# Residue replacements in a minibinder against a YbaK domain protein

The target is a bacterial YbaK/aminoacyl-tRNA synthetase-associated domain-containing protein: MDWKLDETRHTGRPGDSQGRSPAEMACYDFLDRLGVSYGRVDHSPAFHIETCHQVEAVLEAPIAKNLFLCNRQKTQFYLLLLEGDKVFKTKHLSAQLGCSRLSFAGEEDLARLLGVQPGSASLLCLLQDPGCAVQLVLDRPLLRQAYLGLHPCQNTSTLRIAMGDVLERVIPALGHRPLLVDLPEDPL

The starting design is a 67-residue minibinder: RRIYLIVYGYATGEYQIIYVDEDDVDDDGDVLIVVNGFDILVNVRTDEVRTPNDEPPMAVRIRTVRE

Predicted structure:
């Protein structure tokens, strides 16, 4: 398999925009304007946990799992961030939110609400949701990490951002008020 | 009450069996499972495979069996 990983953790944005989408570059503009420091690792698309672990080793931070969910009526949407190795069942989130059983949102909803291409959903995609139509949800164990791995709306780079900056600068600047949940650690 | 998924991996040439409680399945018939560290969204009514964020699916075939 010709999967590629740049084994260098860079500081800050790439030197130029060649080969990078406008959405990715907007993430860098946003972080730079906030004065948030970030590391960056470039790689081929990382769709497997095994390749994500290789990225995490260079990044020295865990990569959050991002799940896009909605109610049956498609009137409320949620972006859930949790630990990458954690098994997720929609019934557990529905129970904690006190709502009817949630479903996974589809590709059309991702494009409409977050402006993303396949494989690119992440916390930073909420830049495309200034009206806060999407509810951010955070699983508490994720927040105990010192650093967090986040895609810049593209699955060919991963950023390393201090958790304090994520919680105190990035999320407030996005304008979304997160809900905190405690999802079970040991599902079937 | 119980269902299981026969998962065939085209890359590995291997079968796996993954057991799922019916109450883990959402109202659309979808359940999220992990196969070789990869999240797969399976519809237990149609055997369709997709990914939770529209990522390219891994090369697997699913057959749902009910007991």
């Amino acid at each position: 398999m010709d999967w590629k990983l740049d084994e260098t953790r860079h500081t800050g944005r790439p030197g130029d925009s060649q080969g990078r989408s406008p959405a990715e570059m907007a993430c860098y503009d946003f972080l730079d304007r906030l004065g948030v420091s970030y590391g960056r690792v470039d790689h081929s698309p990382a769709f497997h946990i095994e390749t994500c672990h290789q990225v995490e080793a260079v990044l020295e931070a865990p990569i959050a799992k991002n799940l896009f969910l909605c109610n049956r009526q498609k009137t409320q949407f949620y972006l859930l961030l949790l630990e990458g190795d954690k098994v997720f069942k929609t019934k557990h989130l529905s129970a904690q939110l006190g709502c009817s059983r949630l479903s996974f949102a589809g590709e059309e909803d991702l494009a409409r609400l977050l402006g993303v291409q396949p494989g690119s959903a992440s916390l930073l995609c909420l830049l495309q949701d200034p009206g806060c139509a999407v509810q951010l949800v955070l699983d508490r164990p994720l927040l105990r990490q010192a650093y967090l791995g986040l895609h810049p709306c593209q699955n060919t780079s991963t950023l390393r951002i201090a958790m304090g900056d994520v919680l105190e600068r990035v999320i407030p600047a996005l304008g979304h008020r997160p809900l905190l949940v405690d999802l079970p650690e040991d599902p079937l | 009450r119980r269902i299981y998924l026969i998962v065939y991996g085209y890359a590995t040439g291997e079968y796996q069996i993954i057991y799922v409680d019916e109450d883990d399945v959402d109202d659309d018939g979808d359940v999220l499972i992990v196969v070789n560290g990869f999240d797969i969204l399976v519809n237990v009514r149609t055997d369709e495979v997709r990914t939770p964020n529209d990522e390219p699916p891994m090369a697997v075939r699913i057959r749902t069996v009910r007991e």

The target site includes a strand (K65–F68), a largely nonpolar patch (P45–I49, C52), a loop (Q117–A121) and the basic side chains R72, K89, K91 and R101. All structures and binding effects here are computed, not measured. The starting design has no reliably modelled placement on the target. Each mutant derives from the working design, the best so far, and is compared with it; replacements are always in the binder.

(1) D39L/R50K is predicted to weaken binding. It removes a negative charge from strand 4 and keeps a positive one on strand 5. Neither design is reliably placed, so contacts cannot explain the difference, and the starting design stays.

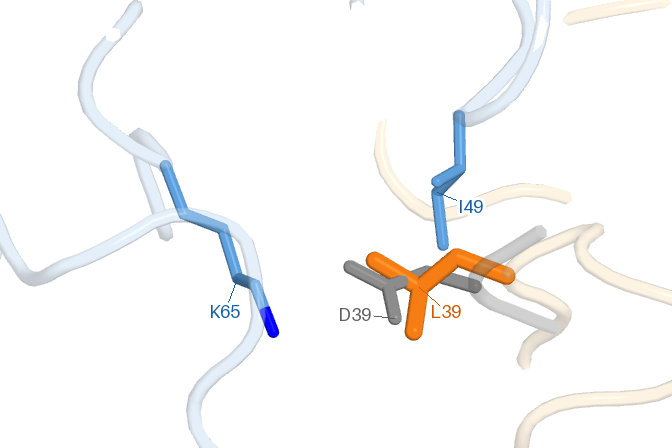
D39L is shown with the old side chain gray, the new one orange, and target I49 and K65 blue. The close-ups each come from a single predicted structure, whose polar contacts are dashed; the discussion ignores those that don't recur across predictions.

(2) D28S/L41E/N53D/E55Q is predicted to impair binding. It redistributes acidic groups and replaces a hydrophobic residue on strand 4. The placement remains uncertain, leaving no contacts to interpret, and the mutant is dropped.

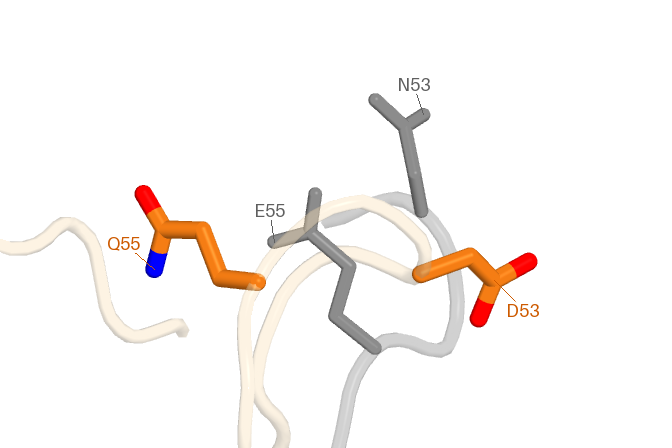
N53D/E55Q is shown with the old binder laid onto the new pose and no target residue near enough to draw.

(3) P57L/M58Q is predicted to improve binding and becomes the working design. The binder now takes a defined position, with loop residue Q58 against target H48 and L57 making no lasting contact. Removing proline may let the loop rearrange, but the two effects cannot be separated.

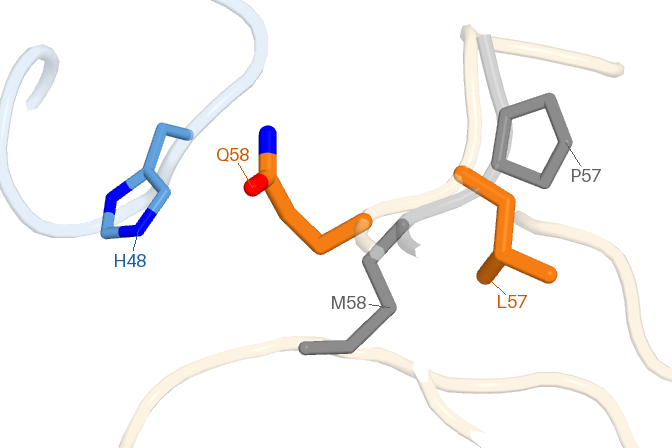
P57L/M58Q is shown with target H48.

(4) N53A/E55Q is predicted to strengthen binding and is carried forward. Binder N53 hydrogen-bonds to the target N66 backbone; A53 instead makes backbone-to-backbone hydrogen bonds with target G119, S120 and A121, still touching L110. Binder position 55 trades contact with target F47 for a backbone bond to G119. Binder D54 leaves the like-charged target E107 and bonds to the N66 backbone, while binder D28 gains a salt bridge to target R72. A smaller, less acidic loop plausibly seats better.

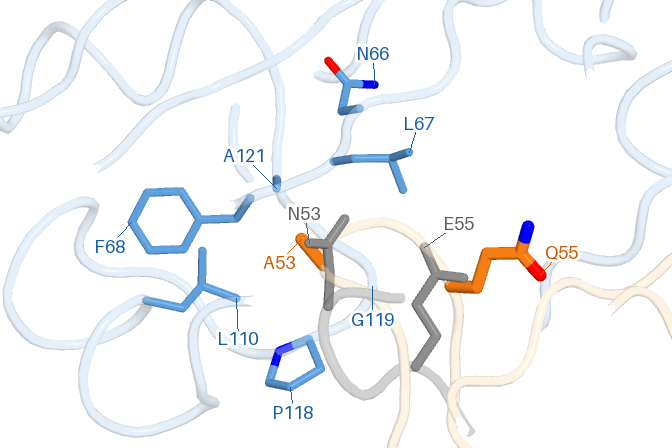
N53A/E55Q is shown with target N66, L67, F68, L110, P118, G119 and A121.

(5) D24K/G37Y is predicted to bind far more weakly and is discarded. Binder D24 forms salt bridges with target K89 and K91, while binder G37 grazes target I49; the mutant has no dependable placement. Repulsion between lysines is a likely cause, though tyrosine may also strain the loop at 37.

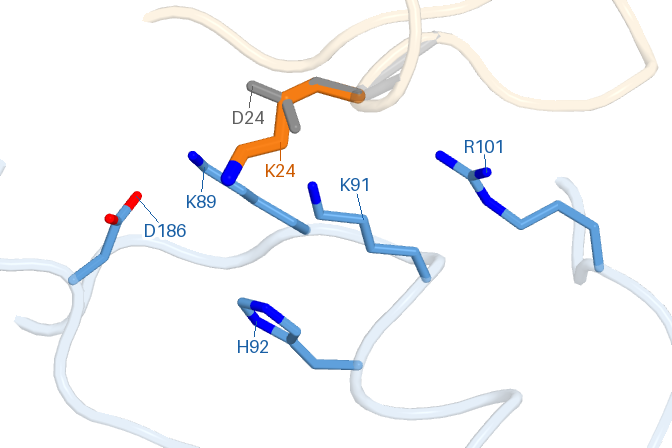
D24K is overlaid on the earlier pose, with target K89, K91, H92, R101 and D186.

(6) D28I/F38V is predicted to leave binding about unchanged and is not kept. Binder I28 rests against target S103, giving up a hydrogen bond to it and the salt bridge to R72. Binder position 38 shifts from target H48 to I49. The charge at 28 seems dispensable, unless gains offset its loss.

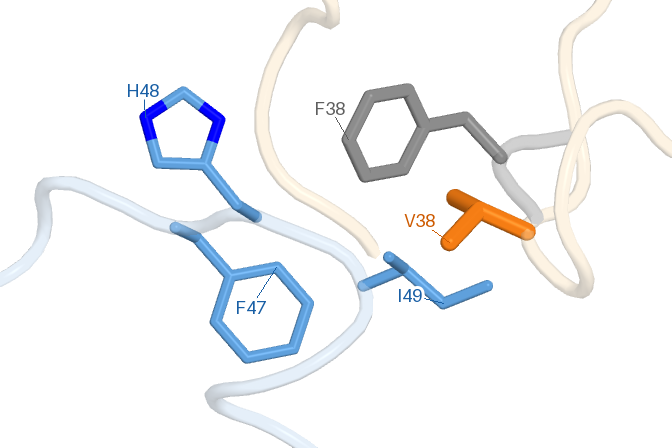
F38V is shown with target F47, H48 and I49.

(7) D30M/A53S is predicted to impair binding severely, so the working design stands. The mutant loses its defined position. Binder D30 only brushes target F104, whereas binder A53 lies against target L110 and the G119–A121 backbone. A hydroxyl may fit poorly there, but D30M could also contribute.

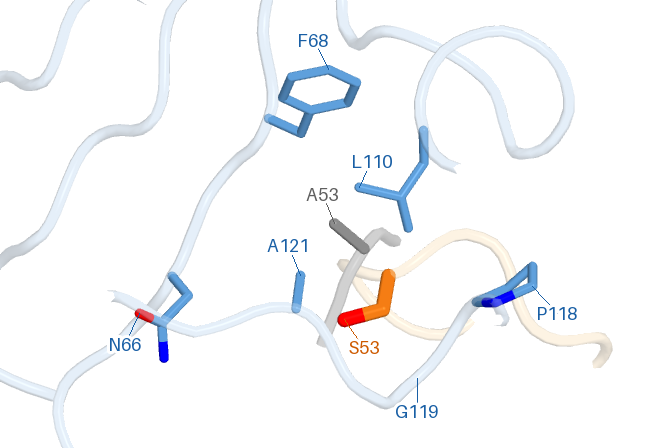
A53S is shown with target N66, F68, L110, P118, G119 and A121.

(8) N36V/D39W/D54T is predicted to weaken binding and is set aside. Binder W39 exchanges the salt bridge to target K65 for packing against I49, K65 and V87. Binder T54 keeps the bond to the target N66 backbone, but V36 has no stable contact. The salt bridge to target R72 also disappears, and the added nonpolar surface apparently does not repay these losses.

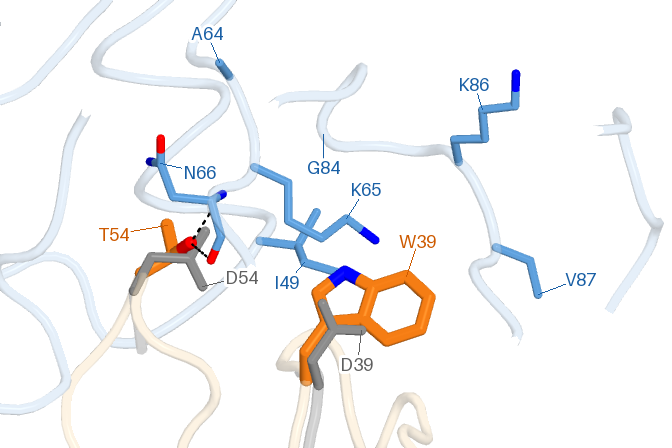
D39W/D54T is shown with target I49, A64, K65, N66, G84, K86 and V87.

(9) With D24F/D27E/D39H/D54S, the binder is predicted to bind much more weakly, and the mutant is dropped. No reliable complex is modelled. Three binder carboxylates vanish, including those paired with target K89, K91 and K65, so lost charge complementarity is a reasonable explanation.

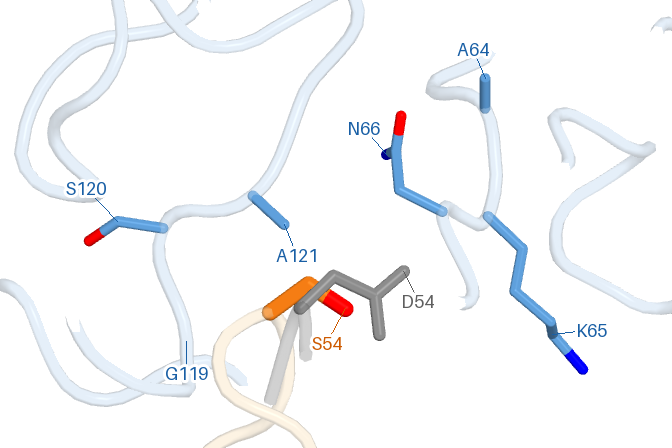
D54S is overlaid on the earlier pose, with target A64–N66 and G119–A121.

(10) V25I/D39Y/D54Y is predicted to weaken binding greatly and is not retained. Tyrosines replace the aspartates that engage target K65 and the N66 backbone, and the placement becomes uncertain. The neutral rings cannot form salt bridges and may crowd this target strand.

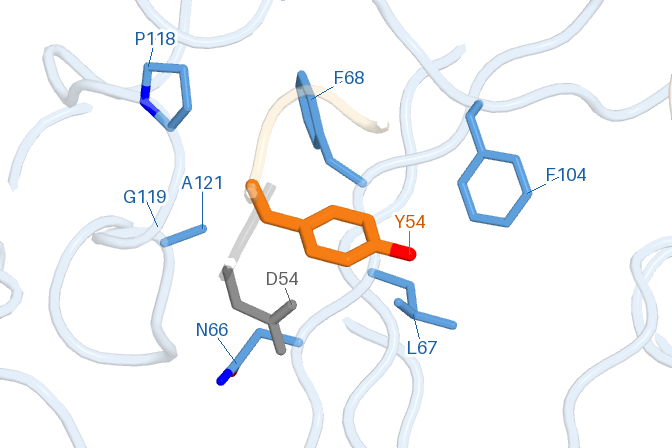
D54Y is shown with target N66, L67, F68, F104, P118, G119 and A121.

(11) I3L/D28N/F38M/L57Q is predicted to bind far more tightly and becomes the working design. Where binder F38 on strand 4 contacts target H48, M38 reaches H48, I49 and C52, suggesting that a flexible chain follows this patch better. Binder N28 loses the salt bridge to target R72 but keeps the S103 hydrogen bond, and binder D26 gains one to the target F104 backbone. Binder Q57 grazes target F47, and L3 makes no lasting contact. No replacement can be credited alone.

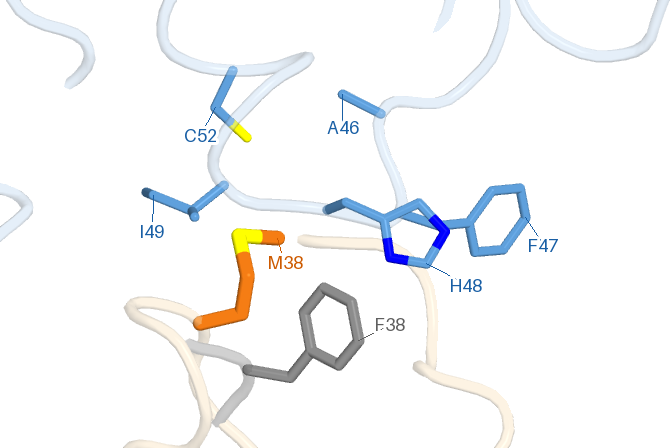
F38M is shown with target A46–I49 and C52.

(12) Y4R/V34P/N36D is predicted to improve binding and is adopted. On strand 3, binder V34 only brushes target V87 and L188, whereas P34 and its neighbour I33 both settle against L188. Binder R4 has no stable contact, and position 36 still skims target I49. Closer nonpolar packing may explain the gain, despite binder L32 losing target F88 and binder D24 nearing the acidic target D186.

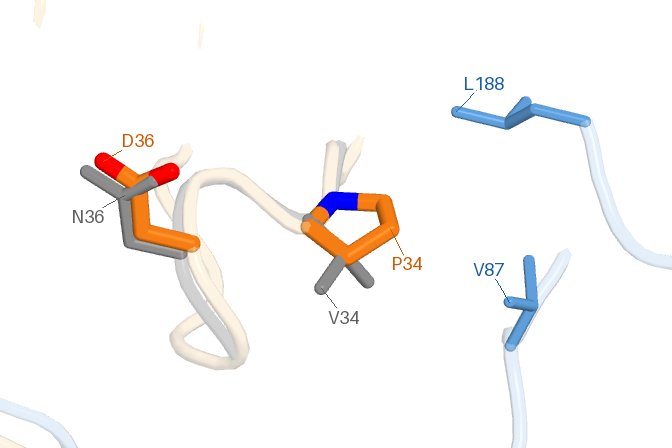
V34P/N36D is shown with target V87 and L188.

(13) For A11E/Y19P/Q57L, predicted binding is essentially the same, and the working design stays. Binder E11 adds a hydrogen bond to target H48, while positions 19 and 57 remain marginal contacts of target L188 and F47. The new bond brings no evident net benefit.

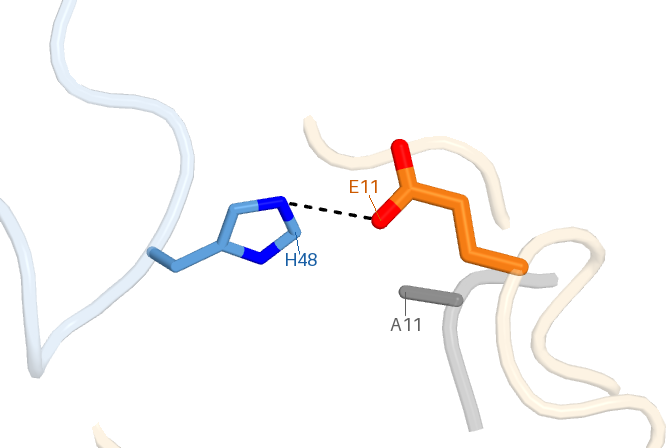
A11E is shown with target H48.

(14) T51R/D54E is predicted to impair binding sharply and is discarded. Binder T51 lies against target P118, and binder D54 against target K65 and N66; the mutant cannot be placed reliably. Both side chains grow, and position 54 keeps its charge, so crowding or the added positive charge may be responsible.

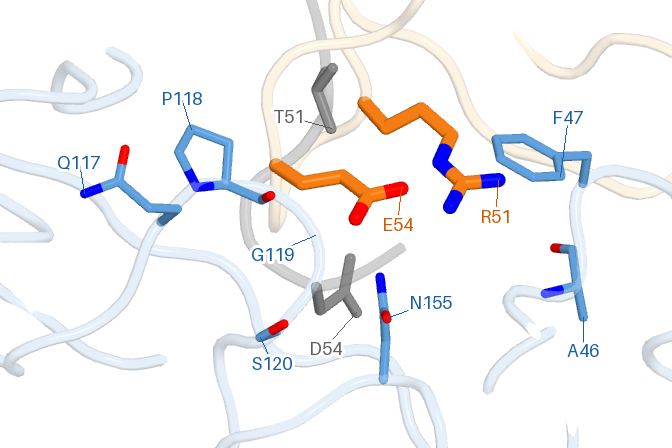
T51R/D54E is overlaid on the earlier pose, with target A46, F47, Q117–S120 and N155.

(15) D23Y/D39W is predicted to bind far more weakly and is not kept. Binder Y23 preserves the backbone bond to target R101. Binder W39 spreads over target I49, K65 and G84–V87 but forfeits the K65 salt bridge. Meanwhile, binder M38 loses target I49 and C52, and N28 loses its bond to target S103. The bulky ring may displace more useful contacts than it creates, though D23Y also removes a charge.

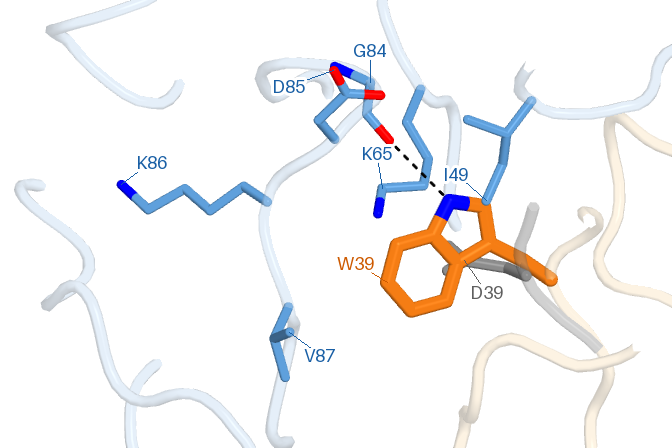
D39W is shown with target I49, K65 and G84–V87.

The best design overall is mutant 12, which builds on mutants 3, 4 and 11. Its interface is modelled with confidence, and it is predicted to bind far more tightly than the starting design: RRLRLIVYGYATGEYQIIYVDEDDVDDNGDVLIPVDGMDILVNVRTDEVRTPADQPQQAVRIRTVRE

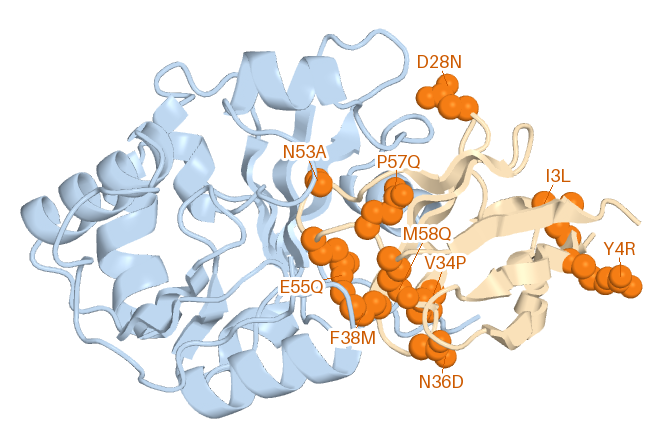
The final complex is shown with the target pale blue, the binder pale orange and side chains that differ from the start as orange spheres.

The predictions favor a binder that meets this target's basic residues with acids: binder D24 with target K89 and K91, D27 with R72, and D39 with K65. Position 28 can be neutral. They also favor compact side chains in the binder's T51–D54 loop, where P52 and A53 bond to the target G119–A121 backbone and D54 to that of N66. Nonpolar packing completes the interface: flexible binder M38 on target F47–I49 and C52, binder L32 and L41 on target F104, and binder I33 and P34 on target L188.

The predictions disfavor removing the acid at binder position 24 or 39, placing an aromatic ring at 39, and enlarging T51, A53 or D54. Because every mutant carries several replacements, these preferences for individual positions remain inferences.